Target, a polymerase nucleotidyl transferase domain-containing protein from Eubacteriales (possibly one domain of it): MVRKESEIINEIGRLVQSLKKNIKVDSVILFGSYAKGTAVEDSDVDIAVISPEFGQNPLKDKQLIYRTIIKENIEPYFEIHTFTPSELKASNSYFISEIRSTGKKICTDSV

Starting design, an 87-residue minibinder: EEEEEEEEKIMEFIKRILLFMMDFLDEEIDEIEEKMEKNGGDGEERERLKKKKKILEVFVDFLMRLYRILRRIRRRRERRREREERR

Co-folded model of the target and the binder:
């Protein structure tokens, strides 16, 4: 059975609340099979985390987020991708273009 | 029930080890980055440090992916138990 979107959104909210203690979080975008409605039971849950503080060391950017997921027991164990707002807006990468065109931006202000 | 509690203890232990390893490797990578900045004029030493950093970064990525596998195994067991309880 695939995860419900409402459960995913709740867990993204938990992740963002914890991340904001250390970094600015501009937005989170759900993409991939869950955003397209093609997810199956074992599908990864892909999210892009957007922060102006990212970009100096992408591995450290990802490590911060994975450490938070592990420490807070956040479920699912998201497949993490990190970008700056500039990268998301301006990049011609096929990958980023797919995120822009198929992704669902998750509102994090009140959750 | 007793088996489920033991699995949770094992997962918590693995979680603590993983967090420790990630912190240790992050500190090692930071030290390499500082050395590379100090030795910016020595190209041969900088390349050696770059290779070492890359190896550590690959290992960190491996640890994060290994934990994903463990989480999937645990989730499959939890869902199986939930189905059995509904019977």
């Amino acid at each position: 059975m695939v995860r419900k979107e409402s459960e995913i959104i709740n867990e993204i909210g938990r992740l963002v609340q914890s991340l904001k203690k250390n970094i600015k979080v501009d937005s989170v975008i759900l993409f991939g099979s869950y955003a397209k409605g093609t997810a199956v039971e074992d599908s990864d849950v892909d999210i892009a985390v957007i922060s102006p503080e990212f970009g100096q060391n992408p591995l450290k950017d990802k490590q911060l987020i994975y450490r938070t997921i592990i420490k807070e027991n956040i479920e699912p164990y998201f497949e993490i991708h990190t970008f700056t707002p500039s990268e998301l807006k301006a990049s011609n990468s096929y990958f980023i273009s797919e995120i822009r065109s198929t992704g669902k931006k998750i509102c994090t202000d009140s959750v | 029930e007793e088996e489920e509690e033991e699995e949770e203890k094992i997962m918590e232990f693995i979680k603590r080890i993983l967090l420790f390893m990630m912190d240790f490797l992050d500190e090692e990578i930071d030290e390499i980055e500082e050395k590379m900045e100090k030795n910016g004029g020595d190209g041969e030493e900088r390349e050696r440090l770059k290779k070492k950093k890359k190896i550590l970064e690959v290992f960190v990525d491996f640890l994060m992916r290994l934990y994903r596998i463990l989480r999937r195994i645990r989730r499959r067991r939890e869902r199986r138990r939930e189905r059995e309880e509904r019977r």

The site centred on a helical stretch of the target, from Pro58 to Lys71, with its flanking loops and the strand at Phe78. It mixed hydrophobic side chains, such as Leu59 and Ile70, with polar and charged ones, such as Lys60, Gln63 and Arg67. The binder faced it with two helices, and all mutations were in the binder.

Every structure and binding effect here was a model prediction, not an experimental finding. Each trial was compared with the parent sequence, the best design up to that point.

## Trial 1

Lys15→Tyr/Leu19→Val/Asp30→Glu/Arg76→Ala altered both helices. Lys15 and Leu19 had packed against target Ile70, with Lys15 also hydrogen-bonding to target Asn73. Asp30 and Arg76 had formed salt bridges with target Lys60 and Asp42, respectively.

The variant was predicted to be far less able to bind the target. No reliable complex emerged, so the loss could not be traced to any one mutation.

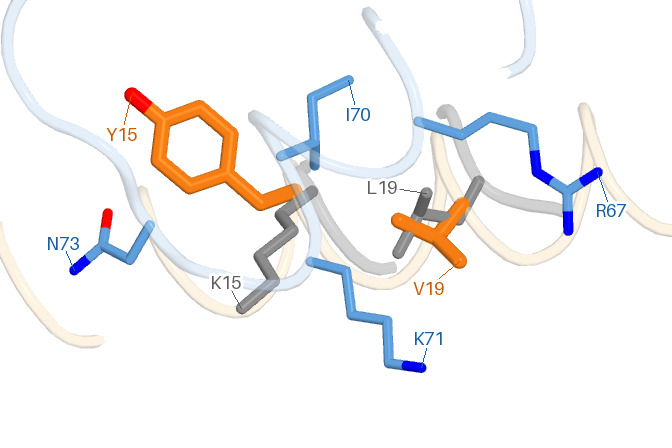
Lys15→Tyr/Leu19→Val near target Ile70 and Asn73, with old side chains in gray, new ones in orange and target residues in blue. Dashes in these pictures mark polar contacts in a single prediction; the text follows the consensus of the predictions, so the two can differ.

## Trial 2

Arg71→Leu, in helix 2, replaced a residue that had engaged the target's Ile74 backbone by a hydrogen bond, Glu75 by a salt bridge and Tyr77 by packing.

Swapping in leucine gave a weaker predicted binder. Leu71 only grazed target Tyr77, and binder Met64 and Tyr67 lost their contacts with that residue. Leucine has no charge or side-chain hydrogen-bond donor, which probably made it a poor partner for this acidic loop.

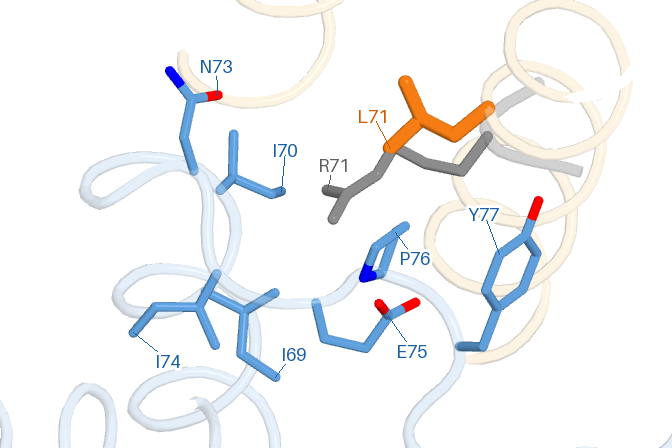
Arg71→Leu beside target Ile74, Glu75 and Tyr77.

## Trial 3

Lys15→Phe/Leu19→Phe/Tyr67→Arg changed three residues that had rested on target Ile70. Lys15 had also bonded to target Asn73, and Tyr67 had leaned on target Tyr77.

With these mutations, engagement was expected to be severely impaired, and the binder had no dependable placement. Added bulk and charge around one hydrophobic side chain may have spoiled the fit.

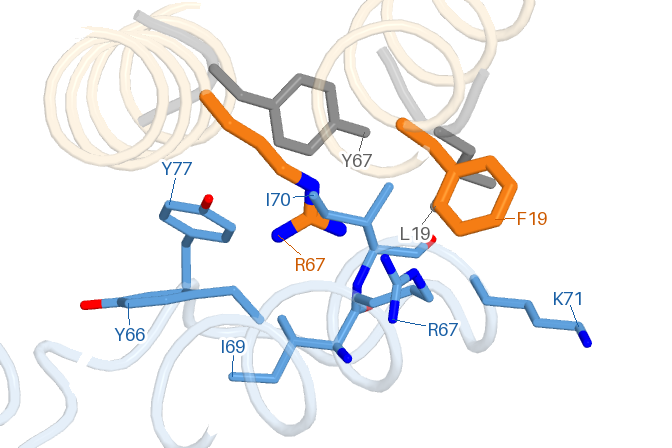
Tyr67→Arg/Leu19→Phe, overlaid on the parent's pose, near target Ile70 and Tyr77.

## Trial 4

In Met22→Trp/Arg75→Thr/Arg76→Asn, the methionine had lain against target Gln63 and Arg67, with a backbone hydrogen bond involving Gln63. Arg75 had sat near the like charge of target Arg3, and Arg76 had paired with target Asp42.

The variant was modelled as less able to bind, and its position was uncertain. Any relief of repulsion may have been outweighed by the bulky tryptophan or the missing salt bridge.

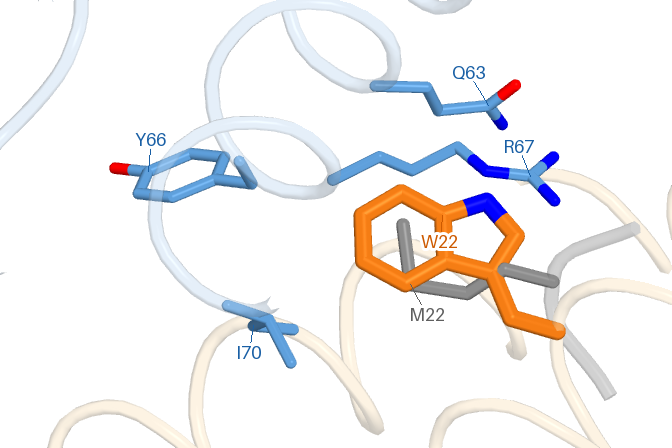
Met22→Trp beside target Gln63 and Arg67.

## Trial 5

Leu19→Ala/Lys52→Ile/Val60→Ala/Arg71→Leu came next. Leu19 had touched target Ile70, Val60 had touched target Leu59 and Gln63, and Arg71 had held the loop around target Glu75. Lys52 had no steady partner.

These swaps left a much weaker predicted binder, with no trustworthy pose. Arg71→Leu had been unfavorable alone, and trimming two packing residues to alanine plausibly added to the cost.

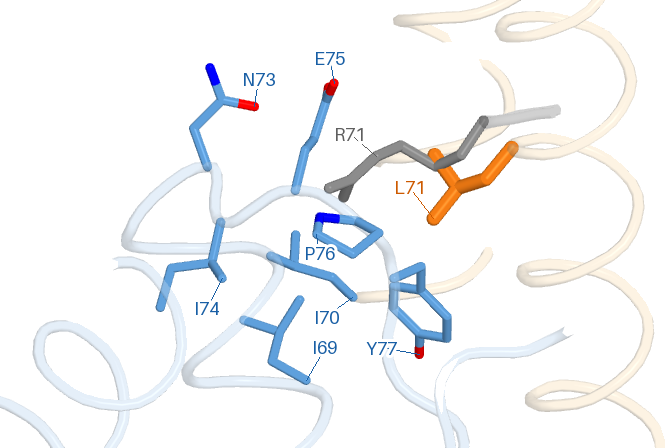
Arg71→Leu among target Ile74, Glu75, Pro76 and Tyr77.

## Trial 6

Lys15→Arg/Arg65→Met/Tyr67→Ser/Arg74→Glu involved two neighbours of target Ile70, Lys15 and Tyr67. Arg65 and Arg74 had only brushed target Glu79 and Glu75, respectively.

Predicted engagement was badly impaired, and no convincing complex formed. Serine could hardly fill the space of an aromatic ring, and Glu74 may have repelled target Glu75, although neither effect was isolated.

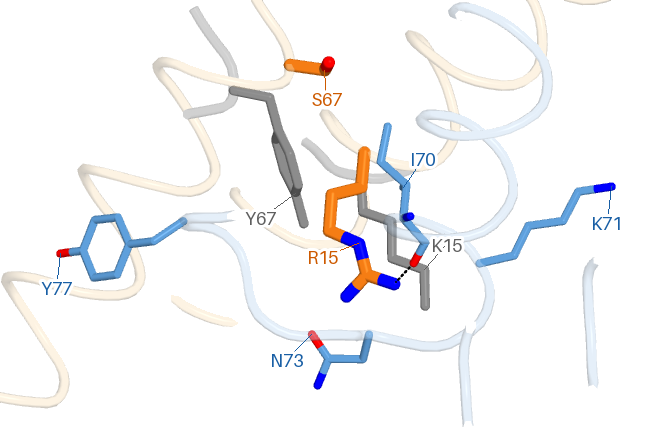
Lys15→Arg/Tyr67→Ser near target Ile70, Asn73 and Tyr77.

## Trial 7

Lys15→Arg/Glu57→His/Arg74→Ala touched both ends of the target helix. Lys15 had contacted target Ile70 and Asn73, Glu57 had packed on target Leu59, and Arg74 had scarcely reached target Glu75.

The variant was predicted to be about as able to bind as the parent sequence, which was retained. Arg15 packed against target Ile70 and Asn73, His57 still met target Leu59, and Ala74 made no steady contact. Binder Asp26 gained a salt bridge to target Arg67 while binder Glu33 lost one to target Lys60, so gains and losses may have cancelled.

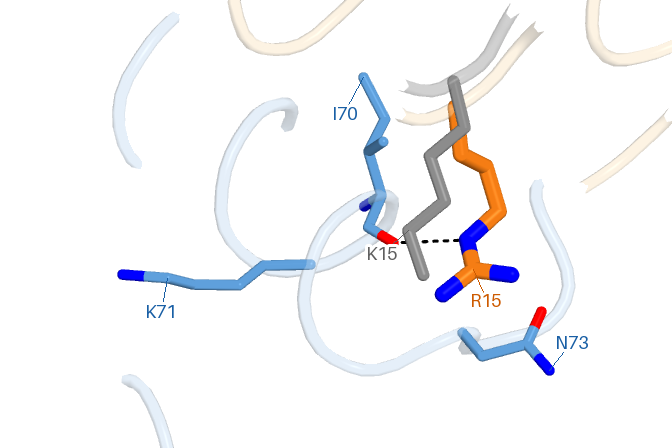
Lys15→Arg beside target Ile70, Lys71 and Asn73.

## Trial 8

Leu19→Met/Asp23→Gln/Asp30→Tyr lay entirely in helix 1. Leu19 had packed on target Ile70, while Asp23 and Asp30 had paired with target Arg67 and Lys60, respectively.

The swaps produced a far weaker binder in the prediction, without a settled pose. Removing two negative charges opposite a basic face of the target was a plausible cause, though Met19 could also have contributed.

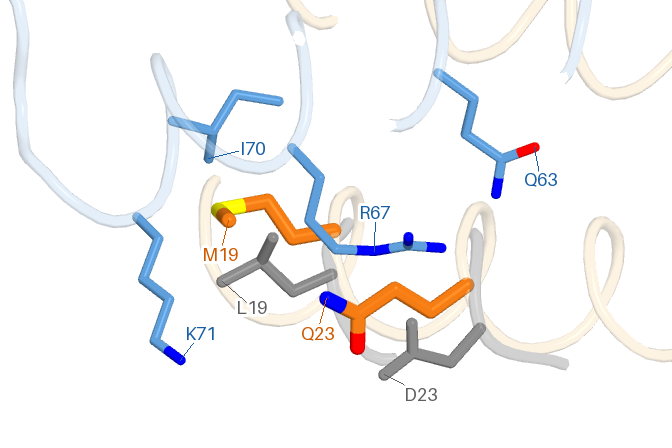
Leu19→Met/Asp23→Gln, overlaid on the parent's pose, near target Arg67 and Ile70.

## Trial 9

Asp30→Glu/Tyr67→Arg/Arg75→Tyr/Arg76→Met replaced the salt-bridge partners of target Lys60 and Asp42, the ring against target Ile70 and Tyr77, and the arginine near target Arg3.

Engagement was computed to be greatly impaired, and the binder could not be placed reliably. This was another large loss that included a change at Tyr67, which hinted at the ring's importance without proving it.

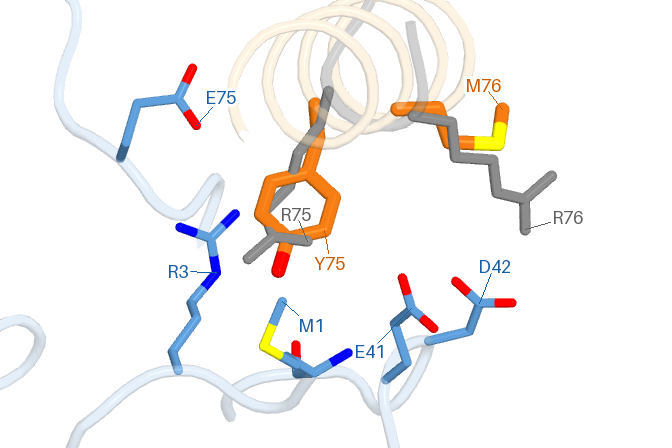
Arg75→Tyr/Arg76→Met, overlaid on the parent's pose, near target Arg3 and Asp42.

## Trial 10

Met64→Val/Arg76→His/Arg79→Trp lay in helix 2. Met64 had packed on target Gln63 and Tyr66 and shared a backbone hydrogen bond with target Tyr77. Arg76 had paired with target Asp42, and Arg79 had touched target Met1.

The variant was predicted to be less able to bind. Val64 reached only target Tyr66, and binder Arg68 lost its bonds to the backbone of target Tyr77 and Phe78. His76 hydrogen-bonded to target Asp42, and Trp79 met target Met1 and Glu41, but these peripheral contacts apparently could not offset a looser centre.

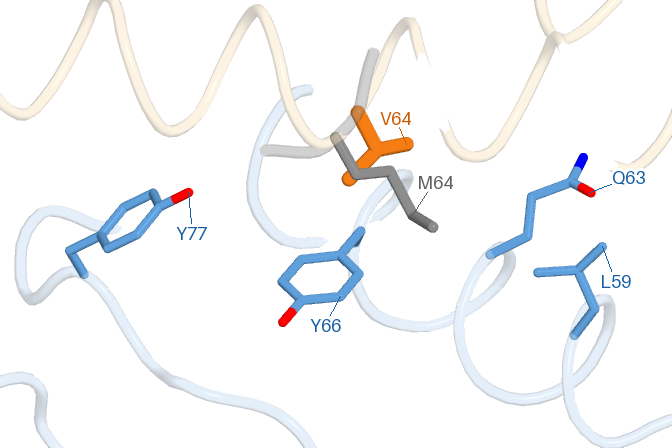
Met64→Val near target Gln63, Tyr66 and Tyr77.

## Trial 11

In Glu3→Asp/Asp26→Met/Ile29→Thr/Glu57→Asp, the old residues had done little at the interface. Glu3 had no steady contact, Asp26 had skimmed target Lys60, Gln63 and Arg67, Ile29 had grazed target Lys60, and Glu57 had rested on target Leu59.

These swaps gave a stronger predicted binder, which became the parent sequence. The pose shifted, and Met26 lay against target Lys60, Gln63 and Leu64. Thr29 packed on target Leu59 and Lys60 and hydrogen-bonded to target Gln63. Asp57 kept its packing and added a salt bridge to target Lys62, while Asp3 made no steady contact.

Methionine can pack against the hydrocarbon stems of polar side chains, and threonine offers both a methyl and a hydroxyl. Such chemistry probably suited this mixed surface, though the credit belonged to the set.

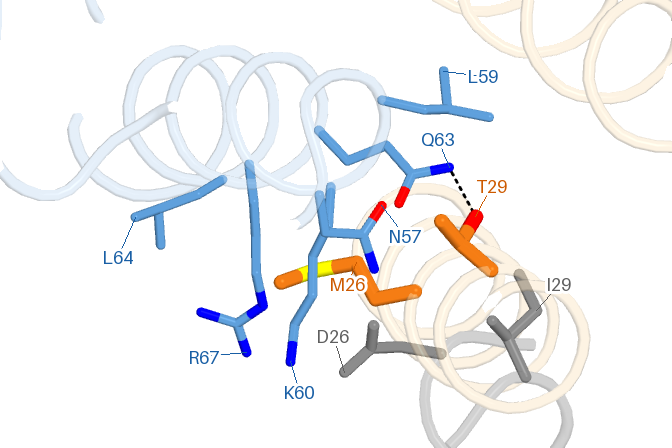
Asp26→Met/Ile29→Thr against target Leu59, Lys60, Gln63 and Leu64.

## Trial 12

Met22→Ile/Asp23→Glu/Leu56→Trp/Arg68→Tyr followed. Met22 had packed on target Gln63 and Arg67, Asp23 had paired with that arginine, and Leu56 had brushed target Leu59. Arg68 had formed a salt bridge with target Asp44, bonded to the backbone of target Pro76 and packed on target Pro76 and Tyr77.

Predicted engagement was sharply impaired, leaving no credible pose. Losing the charge at position 68 or crowding the interface with larger side chains could have been responsible.

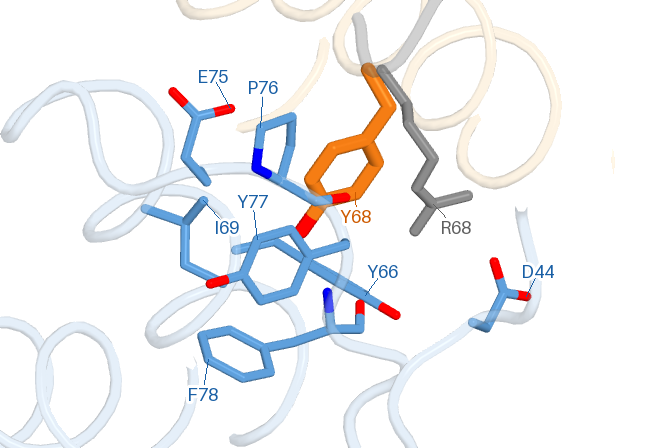
Arg68→Tyr, overlaid on the parent's pose, near target Asp44, Pro76 and Tyr77.

## Trial 13

Met26→Ser/Thr29→Asn/Arg68→Phe/Arg71→Thr altered both ends of the interface. Met26 and Thr29 had covered the patch around target Lys60 and Gln63. Arg68 and Arg71 had flanked target Pro76 and paired with target Asp44 and Glu75, respectively.

The variant was modelled as far less able to bind. Ser26 hardly reached the target, and Asn29 retained only target Leu59. Phe68 packed on target Pro76 and Tyr77 without polar bonds, and Thr71 merely grazed target Glu75. Losing packing and salt bridges together likely explained the size of the drop.

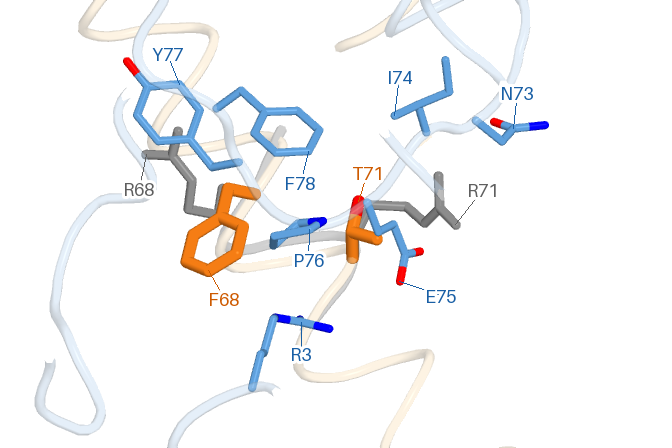
Arg68→Phe/Arg71→Thr near target Glu75, Pro76 and Tyr77.

## Trial 14

Val60→Thr changed a helix 2 residue that had packed against target Gln63 and Tyr66.

Swapping in threonine gave a stronger predicted binder, and it was carried forward. Thr60 kept both contacts and added a hydrogen bond to target Gln63. Elsewhere, binder Tyr67 gained a bond to the backbone of target Ile74, while binder Arg65 lost a salt bridge to target Asp44. Threonine has nearly the shape of valine, so it probably satisfied the glutamine's amide without sacrificing fit.

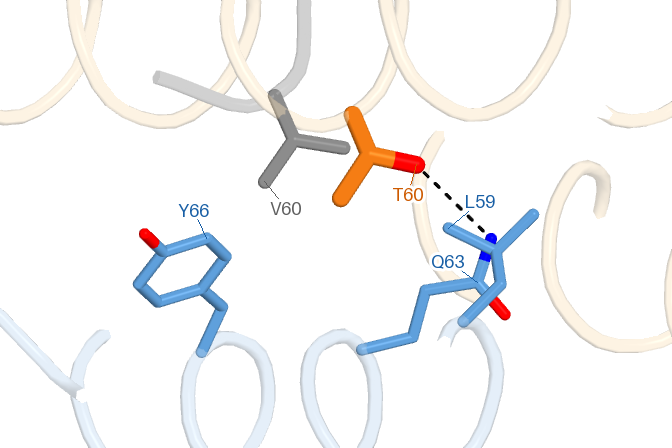
Val60→Thr beside target Leu59, Gln63 and Tyr66.

## Trial 15

In Phe13→Glu/Glu33→Tyr/Lys53→Leu, Phe13 had no steady target contact, Glu33 had touched target Asn57, and Lys53 had packed on target Leu59.

Engagement was predicted to be enhanced, and all three mutations entered the parent sequence. Tyr33 lay against target Asn57 and Pro58 and hydrogen-bonded to the backbone of target Leu59. Leu53 barely met that leucine, and Glu13 stayed off the interface. Aromatic rings pack well on proline, making Tyr33 the likeliest contributor, although it was not tested alone.

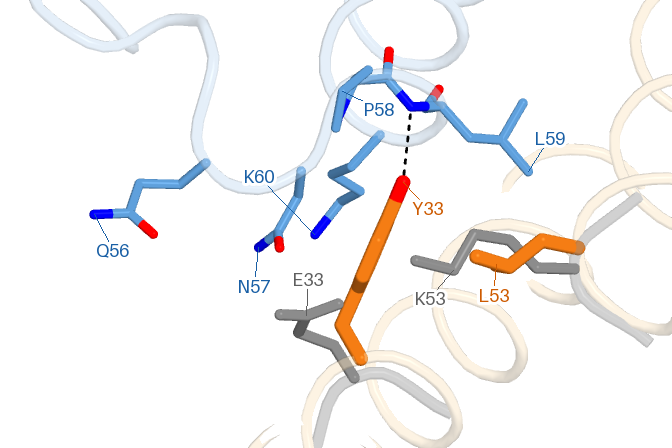
Glu33→Tyr/Lys53→Leu near target Asn57, Pro58 and Leu59.

## Trial 16

Asp23→Trp/Tyr67→Arg/Arg68→Ile/Arg71→Glu included the salt-bridge partners of target Arg67 and Glu75. Binder Tyr67 had packed on target Ile69, Ile70 and Pro76 and bonded to the backbone of target Ile69 and Ile74. Arg68 had bonded to the backbone of target Pro76 and Phe78.

The variant was predicted to be less able to bind. Trp23 found no steady partner, the new Arg67 kept only the bond to target Ile74, and Ile68 packed on target Tyr77. Glu71 sat near the like charge of target Glu75. Lost packing and poorer charge matching probably both mattered.

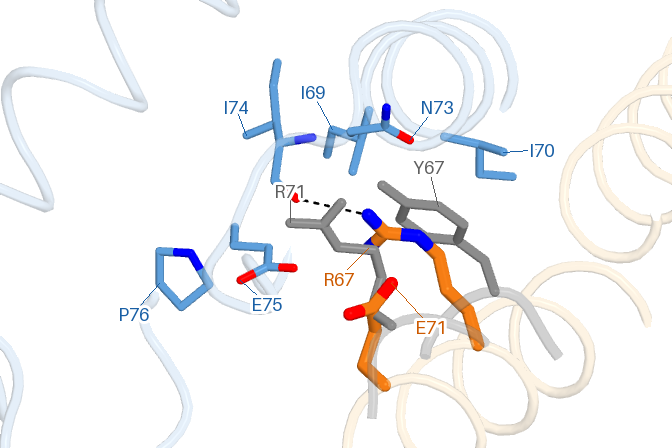
Tyr67→Arg/Arg71→Glu near target Ile70, Ile74, Glu75 and Pro76.

## Trial 17

Lys15→Arg was tried alone. The lysine had packed on target Ile70 and Lys71 and hydrogen-bonded to target Asn73 and the Lys71 backbone.

The swap left a roughly equal predicted binder, so lysine stayed. Arg15 bonded to the backbone of target Ile70 and Lys71 and packed on target Ile70 and Asn73. Either long, basic side chain seemed able to serve the exposed carbonyls at the end of the target helix.

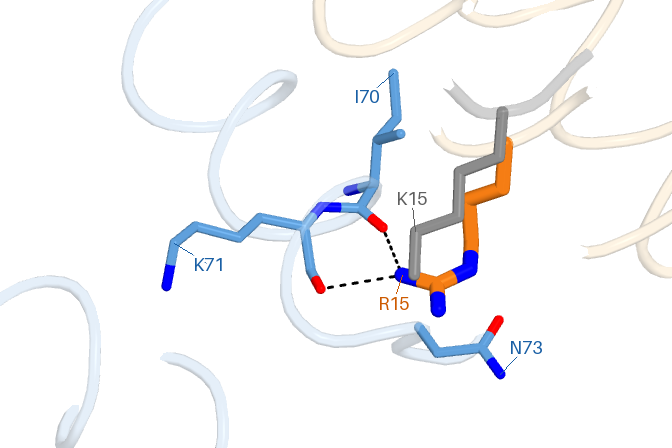
Lys15→Arg against target Ile70, Lys71 and Asn73.

## Trial 18

Arg68→Lys changed a residue that had packed on target Pro76 and bonded to the backbone of target Pro76 and Phe78.

Predicted engagement was essentially preserved, and the parent sequence was kept. Lys68 retained the packing but neither hydrogen bond. Those bonds were apparently dispensable, at least when a long, positively charged side chain remained.

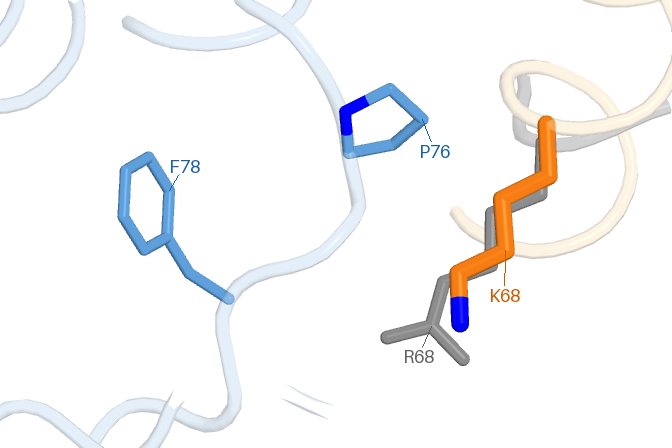
Arg68→Lys beside target Pro76 and Phe78.

## The final design and its target

The best design came from trial 15: EEDEEEEEKIMEEIKRILLFMMDFLMEETDEIYEKMEKNGGDGEERERLKKKLKILDVFTDFLMRLYRILRRIRRRRERRREREERR

It combined Glu3→Asp/Asp26→Met/Ile29→Thr/Glu57→Asp, Val60→Thr and Phe13→Glu/Glu33→Tyr/Lys53→Leu. It was predicted to bind far better than the starting design, with a confidently modelled interface.

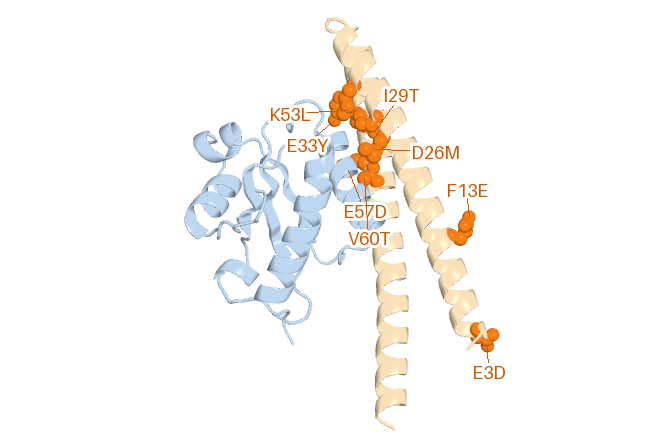
The final complex, with the target in pale blue, the binder in pale orange and side chains differing from the start as orange spheres.

Along the target helix, the predictions favored close packing combined with well-placed polar groups. Methionines at binder positions 22, 26 and 64 supplied flexible packing, Leu19 covered target Ile70, and Tyr67 lay against target Ile69, Ile70 and Pro76. Threonines at binder positions 29 and 60 hydrogen-bonded to target Gln63, with Thr60 the only gain shown in isolation. Binder Tyr33 extended the interface to target Pro58.

Around this core, the predictions favored complementary charges: aspartates at binder positions 23, 30, 57 and 61 facing target Arg67, Lys60 and Lys62, and arginines at 71 and 75 facing target Glu75. Binder positions 15 and 68 accepted either lysine or arginine.

The clearest single change to avoid was replacing binder Arg71 with leucine. Variants that replaced binder Leu19, Met22, Asp23, Asp30, Met64 or Tyr67, or removed the charge at position 68, were also consistently disfavored in the predictions, though each carried other mutations that could have shared the blame.